# Side-chain replacements in a minibinder against a CinA C-terminal domain

The target was a CinA C-terminal domain-containing protein, possibly represented here by a single domain. The site was an arginine-rich surface formed by strands, neighboring helices and loops.

Target sequence: MPRETIEARIGRRLVAGHQRLAVAESCTGGMLGARLTAVAGSSAYFCGGVIAYANDVKRDLLGVSAALLARAGAVSEPVARAMVRGACRRLGSDWAVSITGVAGPGGGSPGKPVGTVWIAIGGTRGGIARRFRFRGSRSGIRRSAVDAALRMLNRQLN

Starting minibinder, 89 residues: MEKFIYGGYEVEAEELSDGKIIVRVGNFTAILKKDDDDPNILDVFILNDDDDDDDDDDVQEVLIDVVEKIARKLGFKSSDVIFNINPDD

A model of the two together, with the target as the first chain:
Amino acid sequence: MPRETIEARIGRRLVAGHQRLAVAESCTGGMLGARLTAVAGSSAYFCGGVIAYANDVKRDLLGVSAALLARAGAVSEPVARAMVRGACRRLGSDWAVSITGVAGPGGGSPGKPVGTVWIAIGGTRGGIARRFRFRGSRSGIRRSAVDAALRMLNRQLN
Amino acid sequence: MEKFIYGGYEVEAEELSDGKIIVRVGNFTAILKKDDDDPNILDVFILNDDDDDDDDDDVQEVLIDVVEKIARKLGFKSSDVIFNINPDD
Repeated sequence: MPRETIEARIGRRLVAGHQRLAVAESCTGGMLGARLTAVAGSSAYFCGGVIAYANDVKRDLLGVSAALLARAGAVSEPVARAMVRGACRRLGSDWAVSITGVAGPGGGSPGKPVGTVWIAIGGTRGGIARRFRFRGSRSGIRRSAVDAALRMLNRQLN
Repeated sequence: MEKFIYGGYEVEAEELSDGKIIVRVGNFTAILKKDDDDPNILDVFILNDDDDDDDDDDVQEVLIDVVEKIARKLGFKSSDVIFNINPDD
């Protein structure tokens, strides 16, 4: 008998809590939203999201300050948390998930090598953020980031 | 070796003589190690024993929750803890 997928469980928990969810994706390019919307009936709880791939999109659509982006860089805890707050505010959701990272094969730096991904979960106040290092191909890093984001979200809704 | 229940799962934690900490929950193991180059960084390596467990998503998150508590007790900020997950999907 097949198990309930993590996406379906998230949906069931959001429906039970009368809560809505948004996403703010960078390196994952919409993959998290695609996973969430693969659940039939996800429109009951999923607001939508922003693919904030460029810094000006993070700034203009999510309200991530230019000063913060300059100081901390896009792949950082404060930017990941600001993307969550921005998504909740702009989309009117109770929860948001943000993903910002270096999927490779290029774009890494000594302090943020390829595979560095920040994931944040929360509402307009409070939440969690975690720093990951995923190894593998660009596609593998992106998939791993989405899997981690779903696990984090599911745990927060529990 | 310490054993306790967290999140409904049995957790085993052990500090080794070299300072590494091993944490086990179900089929997942975390190895906590201070970074060789930056002592303010704690590297956490997540390993899976390849057993198929129906609650894999919950088990991994319970392990990470415990690891975060241990890291905080050791004085590491959340930004200084890096979860190294291998292999990728």

The binder's helix 1 and an acidic loop faced target arginines, while its strand 6 paired with the target strand running from Arg130 to Arg135. Each candidate was made from, and compared with, the best design so far, called the template. All structures and binding outcomes were computed, not measured.

## p.Glu2Lys and p.Ser79Asp

Binder Glu2, in strand 1, had no steady target contact, while loop residue Ser79 rested on target Trp118 and formed a backbone hydrogen bond with Arg131. The paired replacements left predicted binding about the same, and the template stayed. Lys2 made no steady contact either. Asp79 kept the serine's contacts and added a salt bridge to Arg131, without evident benefit.

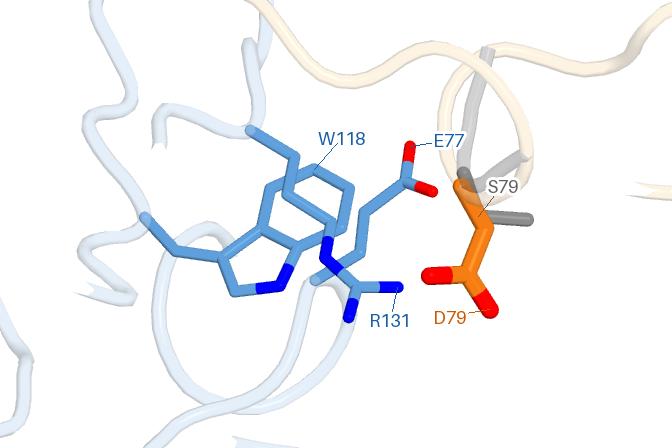
Position 79 in p.Ser79Asp, with the old side chain gray, the new one orange, and target Glu77, Trp118 and Arg131 blue. The close-ups each come from a single predicted structure, whose polar contacts are dashed; the discussion ignores those that don't recur across predictions.

## p.Glu61Val and p.Ile64Met

In binder helix 1, Glu61 formed a salt bridge with target Arg130 and lay against Arg151 and Arg155, while Ile64 touched Arg130. This candidate came out ahead in the prediction and became the template.

Val61 gave up the salt bridge but kept the packing, and Met64 reached target Phe132 as well as Arg130. Elsewhere, binder Asp57 gained a salt bridge to target Arg9 and Asp58 a hydrogen bond to Asn158, while Asp57 and Gln60 lost their packing on Arg151. Nonpolar groups may have suited the aromatic ring and the arginines' hydrocarbon stems, but neither replacement was tested alone.

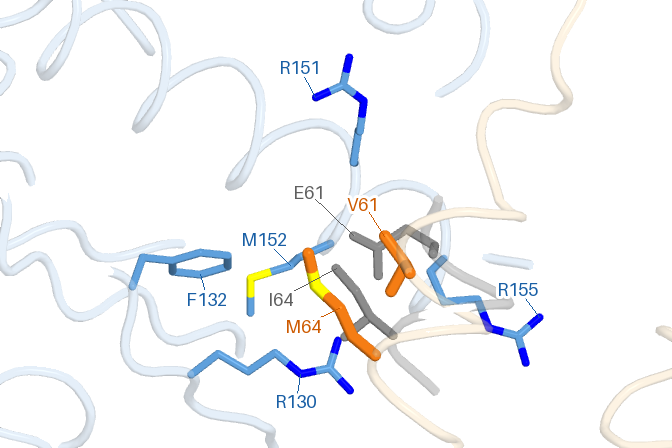
Replacements p.Glu61Val and p.Ile64Met with target Arg130, Phe132, Arg151, Met152 and Arg155.

## p.Phe83Lys

Binder Phe83, in strand 6, packed against target Arg130 and Phe132, and its backbone hydrogen-bonded to those of Arg131 and Arg133. Lysine was computed to be strongly unfavorable and was rejected. The candidate could not be placed reliably on the target. Losing the ring and bringing positive charge close to arginines probably undermined the strand pairing.

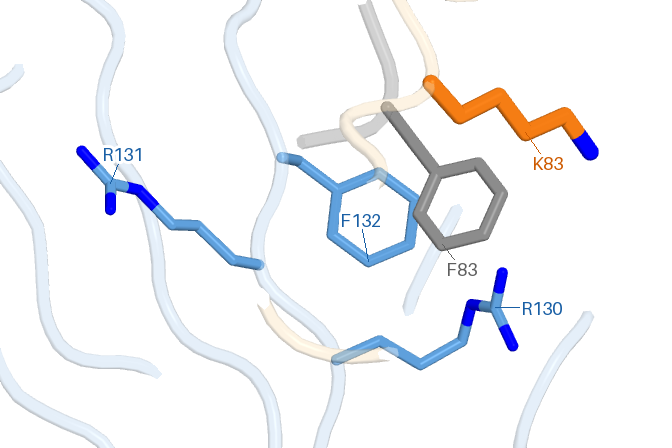
Replacement p.Phe83Lys with target Arg130, Arg131 and Phe132.

## p.Glu68Asp

Glu68, in binder helix 1, lay against target Arg130 and formed a salt bridge with it. Shortening it made little predicted difference, so glutamate remained. Asp68 lost the packing but preserved the bridge, suggesting that either acid could serve. New contacts also appeared from binder Val61, Met64 and Ser78 to target Met152, Arg130 and Glu77, respectively.

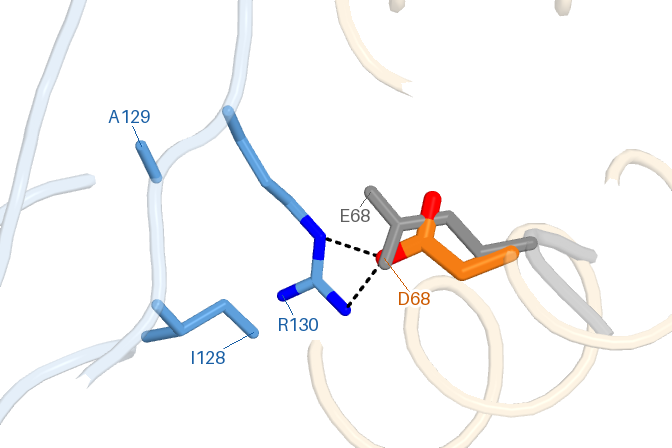
Replacement p.Glu68Asp with target Ile128, Ala129 and Arg130.

## p.Asp65Glu

Binder Asp65, also in helix 1, formed salt bridges with target Arg130 and Arg155. Glutamate was predicted to improve binding and was carried forward in the new template. Glu65 no longer bridged to Arg130, but it both paired with Arg155 and packed against it. The extra methylene probably allowed a better fit to that arginine while preserving the negative charge.

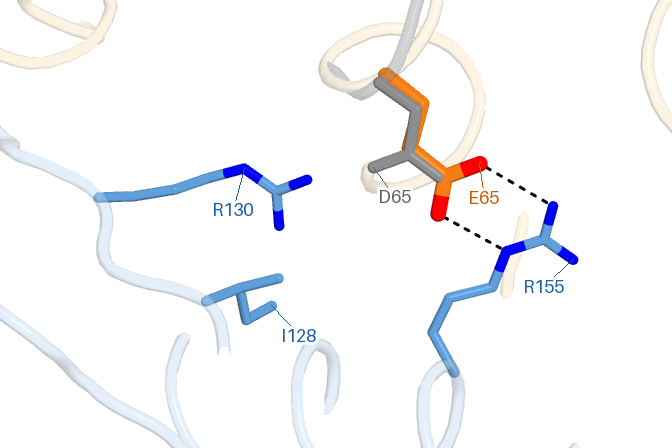
Replacement p.Asp65Glu with target Ile128, Arg130 and Arg155.

## p.Asp58Pro

Asp58, in binder helix 1, hydrogen-bonded to target Asn154 and Asn158. The proline candidate fell behind in the prediction and was dropped. Pro58 made no steady contact, and neighboring Asp57 lost its hold on target Ile6 and Arg9. Proline has no side-chain hydrogen-bonding group, and its rigid ring may also have displaced the adjoining loop.

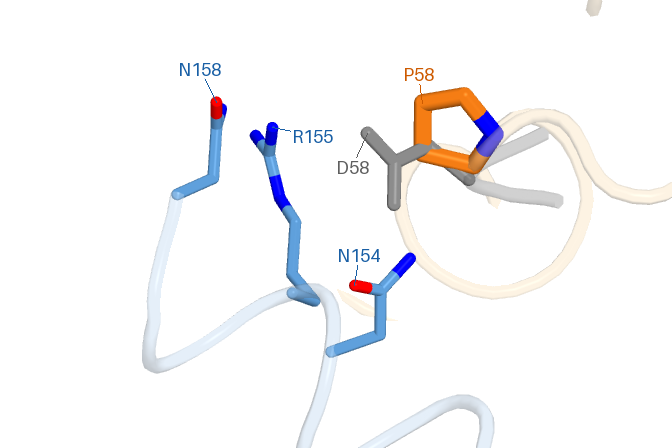
Replacement p.Asp58Pro with target Asn154, Arg155 and Asn158.

## p.Ser79Tyr and p.Val81Gln

Binder Ser79 rested on target Trp118, and Val81, in strand 6, only grazed Arg131. Together, the replacements were predicted to impair binding severely and were discarded. No dependable binding arrangement emerged. Tyrosine may have crowded a position that had accepted the smaller aspartate, or glutamine may have unsettled the strand, but their effects could not be separated.

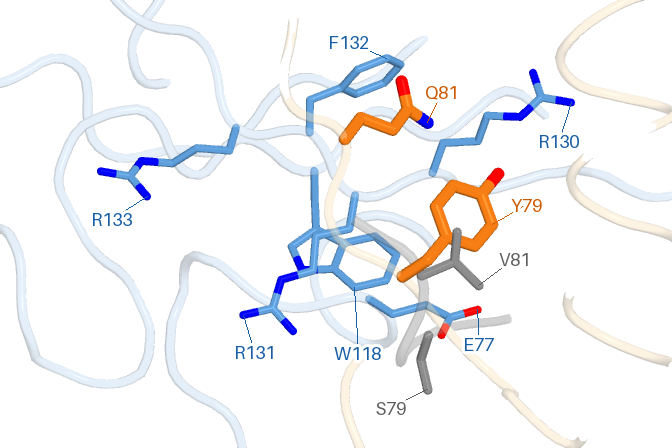
Replacements p.Ser79Tyr and p.Val81Gln, laid onto the template's pose, with target Glu77, Trp118 and Arg130 through Arg133.

## p.Met64Phe and p.Glu65Lys

Binder Met64 touched target Arg130 and Phe132, while Glu65 lay against Arg155 in a salt bridge. The candidate came out far behind in the prediction, leaving the template in place.

Phe64 packed against Arg130 and Arg155 but missed Phe132, and Lys65 had no steady partner. Binder Asp57 replaced Asp58 in bonding to target Asn154, Val61 lost Arg151, and Glu68 stopped packing on Arg130. Charge repulsion at position 65 and a poorly fitting ring at 64 were both plausible causes.

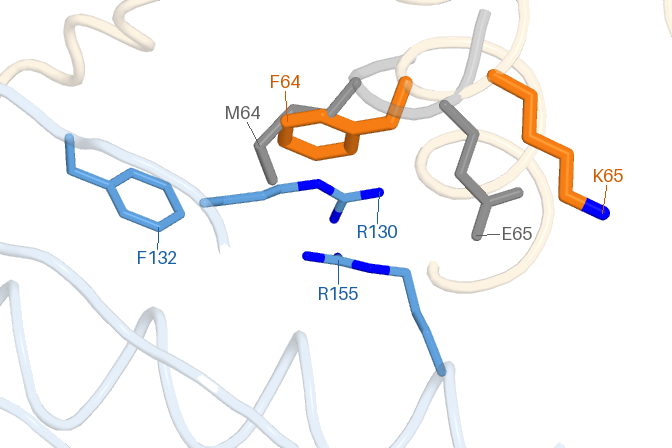
Replacements p.Met64Phe and p.Glu65Lys with target Arg130, Phe132 and Arg155.

## p.Tyr6His and p.Lys34Gln

Binder Tyr6, in strand 1, just brushed target Arg155, and Lys34, in strand 4, had no lasting contact. The pair was computed to be roughly neutral and was not retained. Neither new residue engaged the target. Binder Glu65 lost its packing on Arg155, so that contact alone may not have explained its earlier advantage.

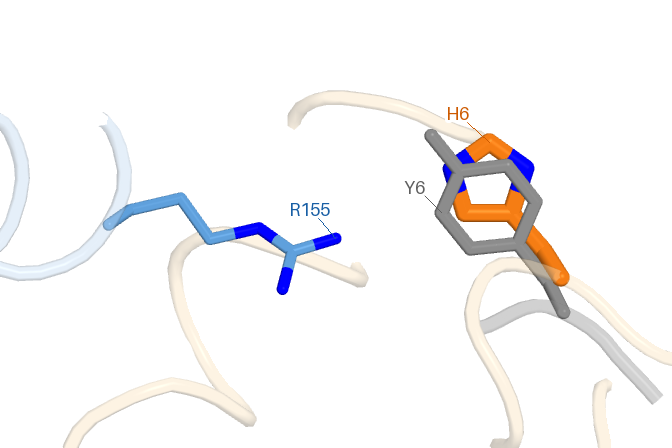
Replacement p.Tyr6His with target Arg155.

## p.Asp53Ala

Asp53, in the binder's acidic loop, had no stable target partner. With alanine, the prediction hardly moved and the template stood. Ala53 was likewise unengaged, although binder Asp54 gained a salt bridge to target Arg3 and Gln60 packed on Arg151. The charge at position 53 appeared dispensable.

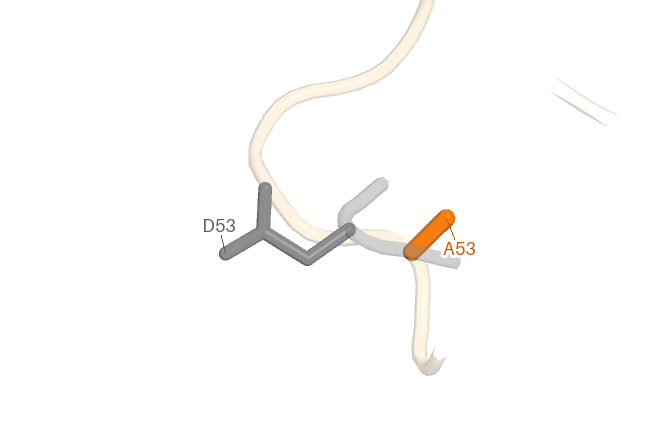
Replacement p.Asp53Ala, with no target residue close enough to be drawn.

## p.Gln60Ile

Gln60, in binder helix 1, made only glancing contact with target Arg151. Isoleucine came out about level in the prediction and was not adopted. Its contact was equally marginal, so the added nonpolar surface probably had little to pack against.

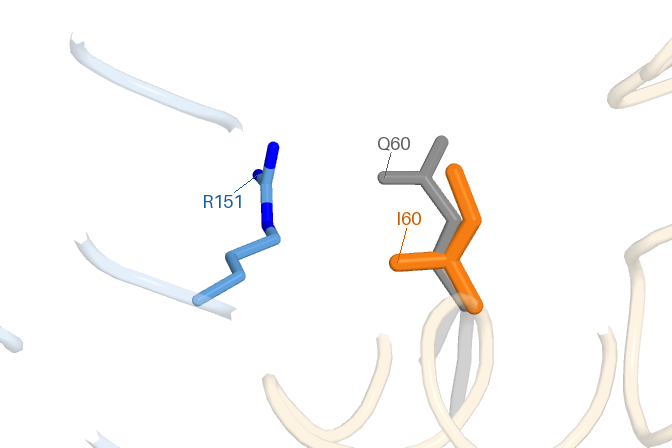
Replacement p.Gln60Ile with target Arg151.

## p.Asp37Asn

Binder loop residue Asp37 did not steadily touch the target. Removing its charge had no clear effect on predicted binding, and aspartate was kept. Asn37 also made no steady contact, consistent with a position outside the interface.

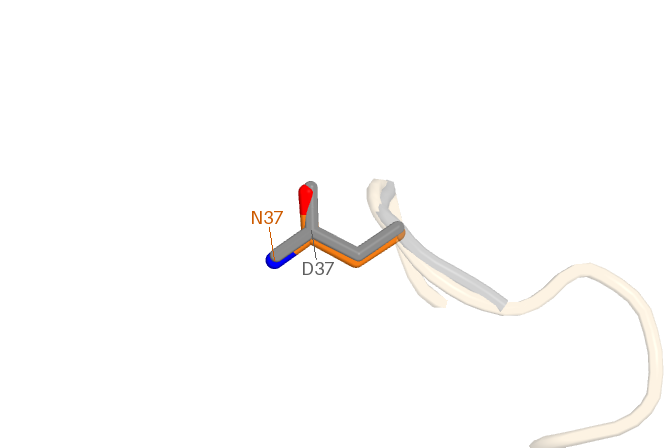
Replacement p.Asp37Asn, with no target residue near enough to be shown.

## p.Asn84Thr

Asn84, in binder strand 6, lay against target Arg133 and hydrogen-bonded to Arg135. The threonine candidate was predicted to bind about as well as the template, which remained. Thr84 bonded to the Arg133 backbone instead, while binder Ile85 lost its packing on Phe134 and its backbone bonds to Arg133 and Arg135. The contacts did not explain why these losses cost so little.

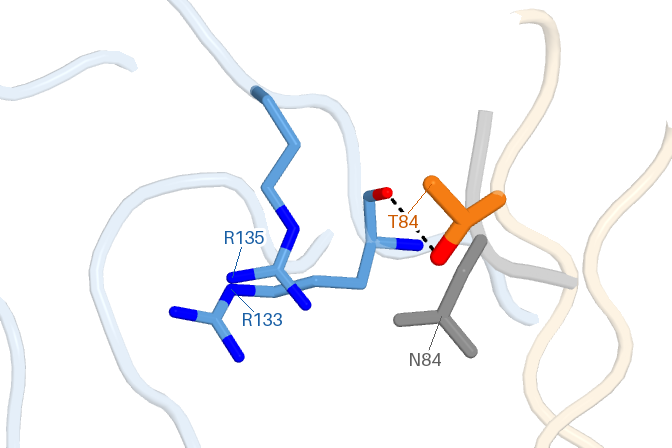
Replacement p.Asn84Thr with target Arg133 and Arg135.

## p.Asn48Asp and p.Gln60Ile

Binder Asn48, in strand 5, lacked a steady contact, and Gln60 skimmed target Arg151. The combination was computed to be essentially neutral and was set aside. Asp48 found no partner, and Ile60 again only grazed Arg151. Extra negative charge apparently offered little without an arginine to pair with.

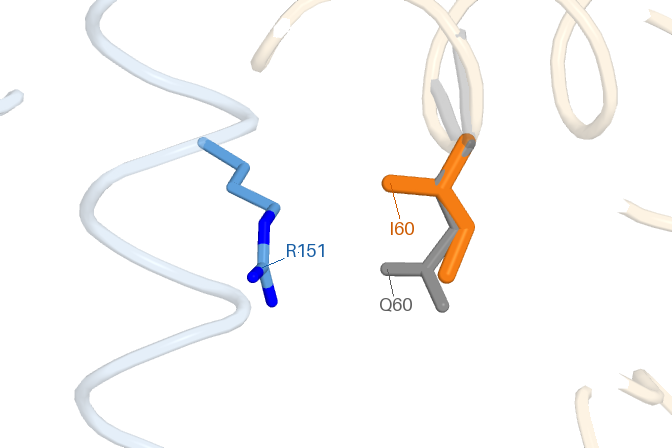
Replacement p.Gln60Ile, from the paired candidate, with target Arg151.

## p.Asp55Pro

Asp55, in the binder's acidic loop, packed on target Arg3 and formed a salt bridge with it. Proline left predicted binding much as before and was not carried forward. Pro55 exchanged those contacts for a backbone hydrogen bond to Arg3, suggesting that this salt bridge was not essential.

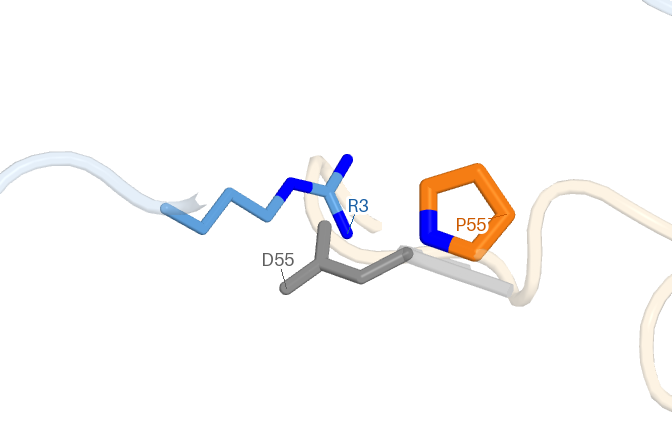
Replacement p.Asp55Pro with target Arg3.

## p.Asp57Glu

Binder loop residue Asp57 rested on target Ile6 and formed a salt bridge with Arg9. The longer acid was neither clearly ahead nor behind in the prediction, so the template was unchanged. Glu57 made the same contacts, probably because the loop accommodated either length.

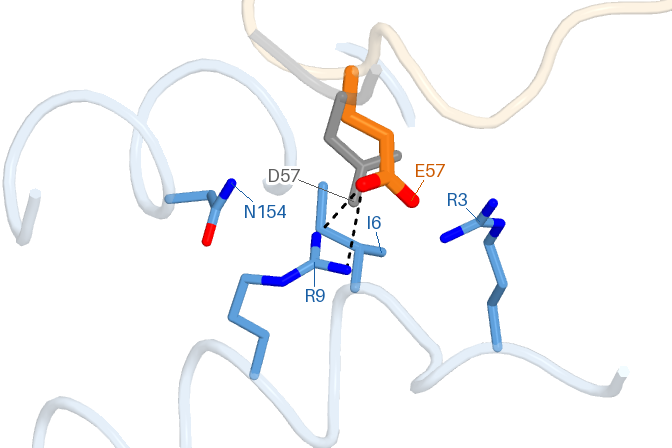
Replacement p.Asp57Glu with target Arg3, Ile6, Arg9 and Asn154.

## The final design and what the predictions favored

The best design carried p.Glu61Val, p.Ile64Met and p.Asp65Glu. It came out far ahead of the starting binder in the prediction, with a confidently modelled interface.

Final sequence: MEKFIYGGYEVEAEELSDGKIIVRVGNFTAILKKDDDDPNILDVFILNDDDDDDDDDDVQVVLMEVVEKIARKLGFKSSDVIFNINPDD

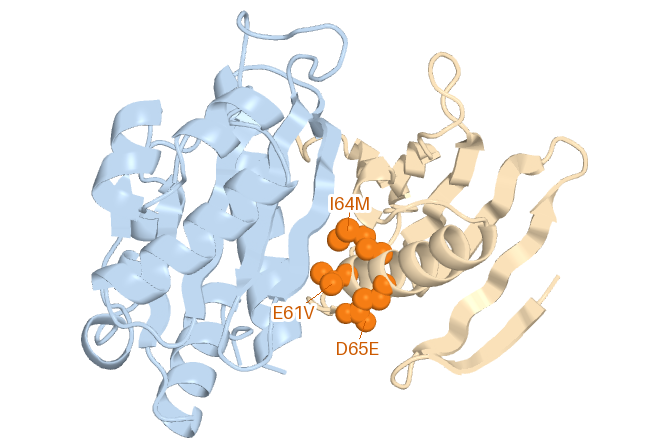
The final complex, with the target pale blue, the binder pale orange, and side chains differing from the start as orange spheres.

The predictions favored a binder strand paired with target Arg131 through Arg135, with Phe83 against Arg130 and Phe132. Binder Ile82 and Ile85 supplied further nonpolar packing, though neither was varied. In helix 1, Val61 and Met64 were favored as a pair, covering target Arg151, Arg155, Arg130 and Phe132.

Around this packing, the modelled interface favored well-placed acids: glutamate at binder position 65 for target Arg155, aspartate at 58 for Asn154 and Asn158, and either acid at 57 for Arg9 and at 68 for Arg130. Changes at positions with little or no target contact generally offered no predicted gain. The replacements to avoid, on these predictions, were lysine at 83, proline at 58, and the combinations Tyr79 with Gln81 and Phe64 with Lys65.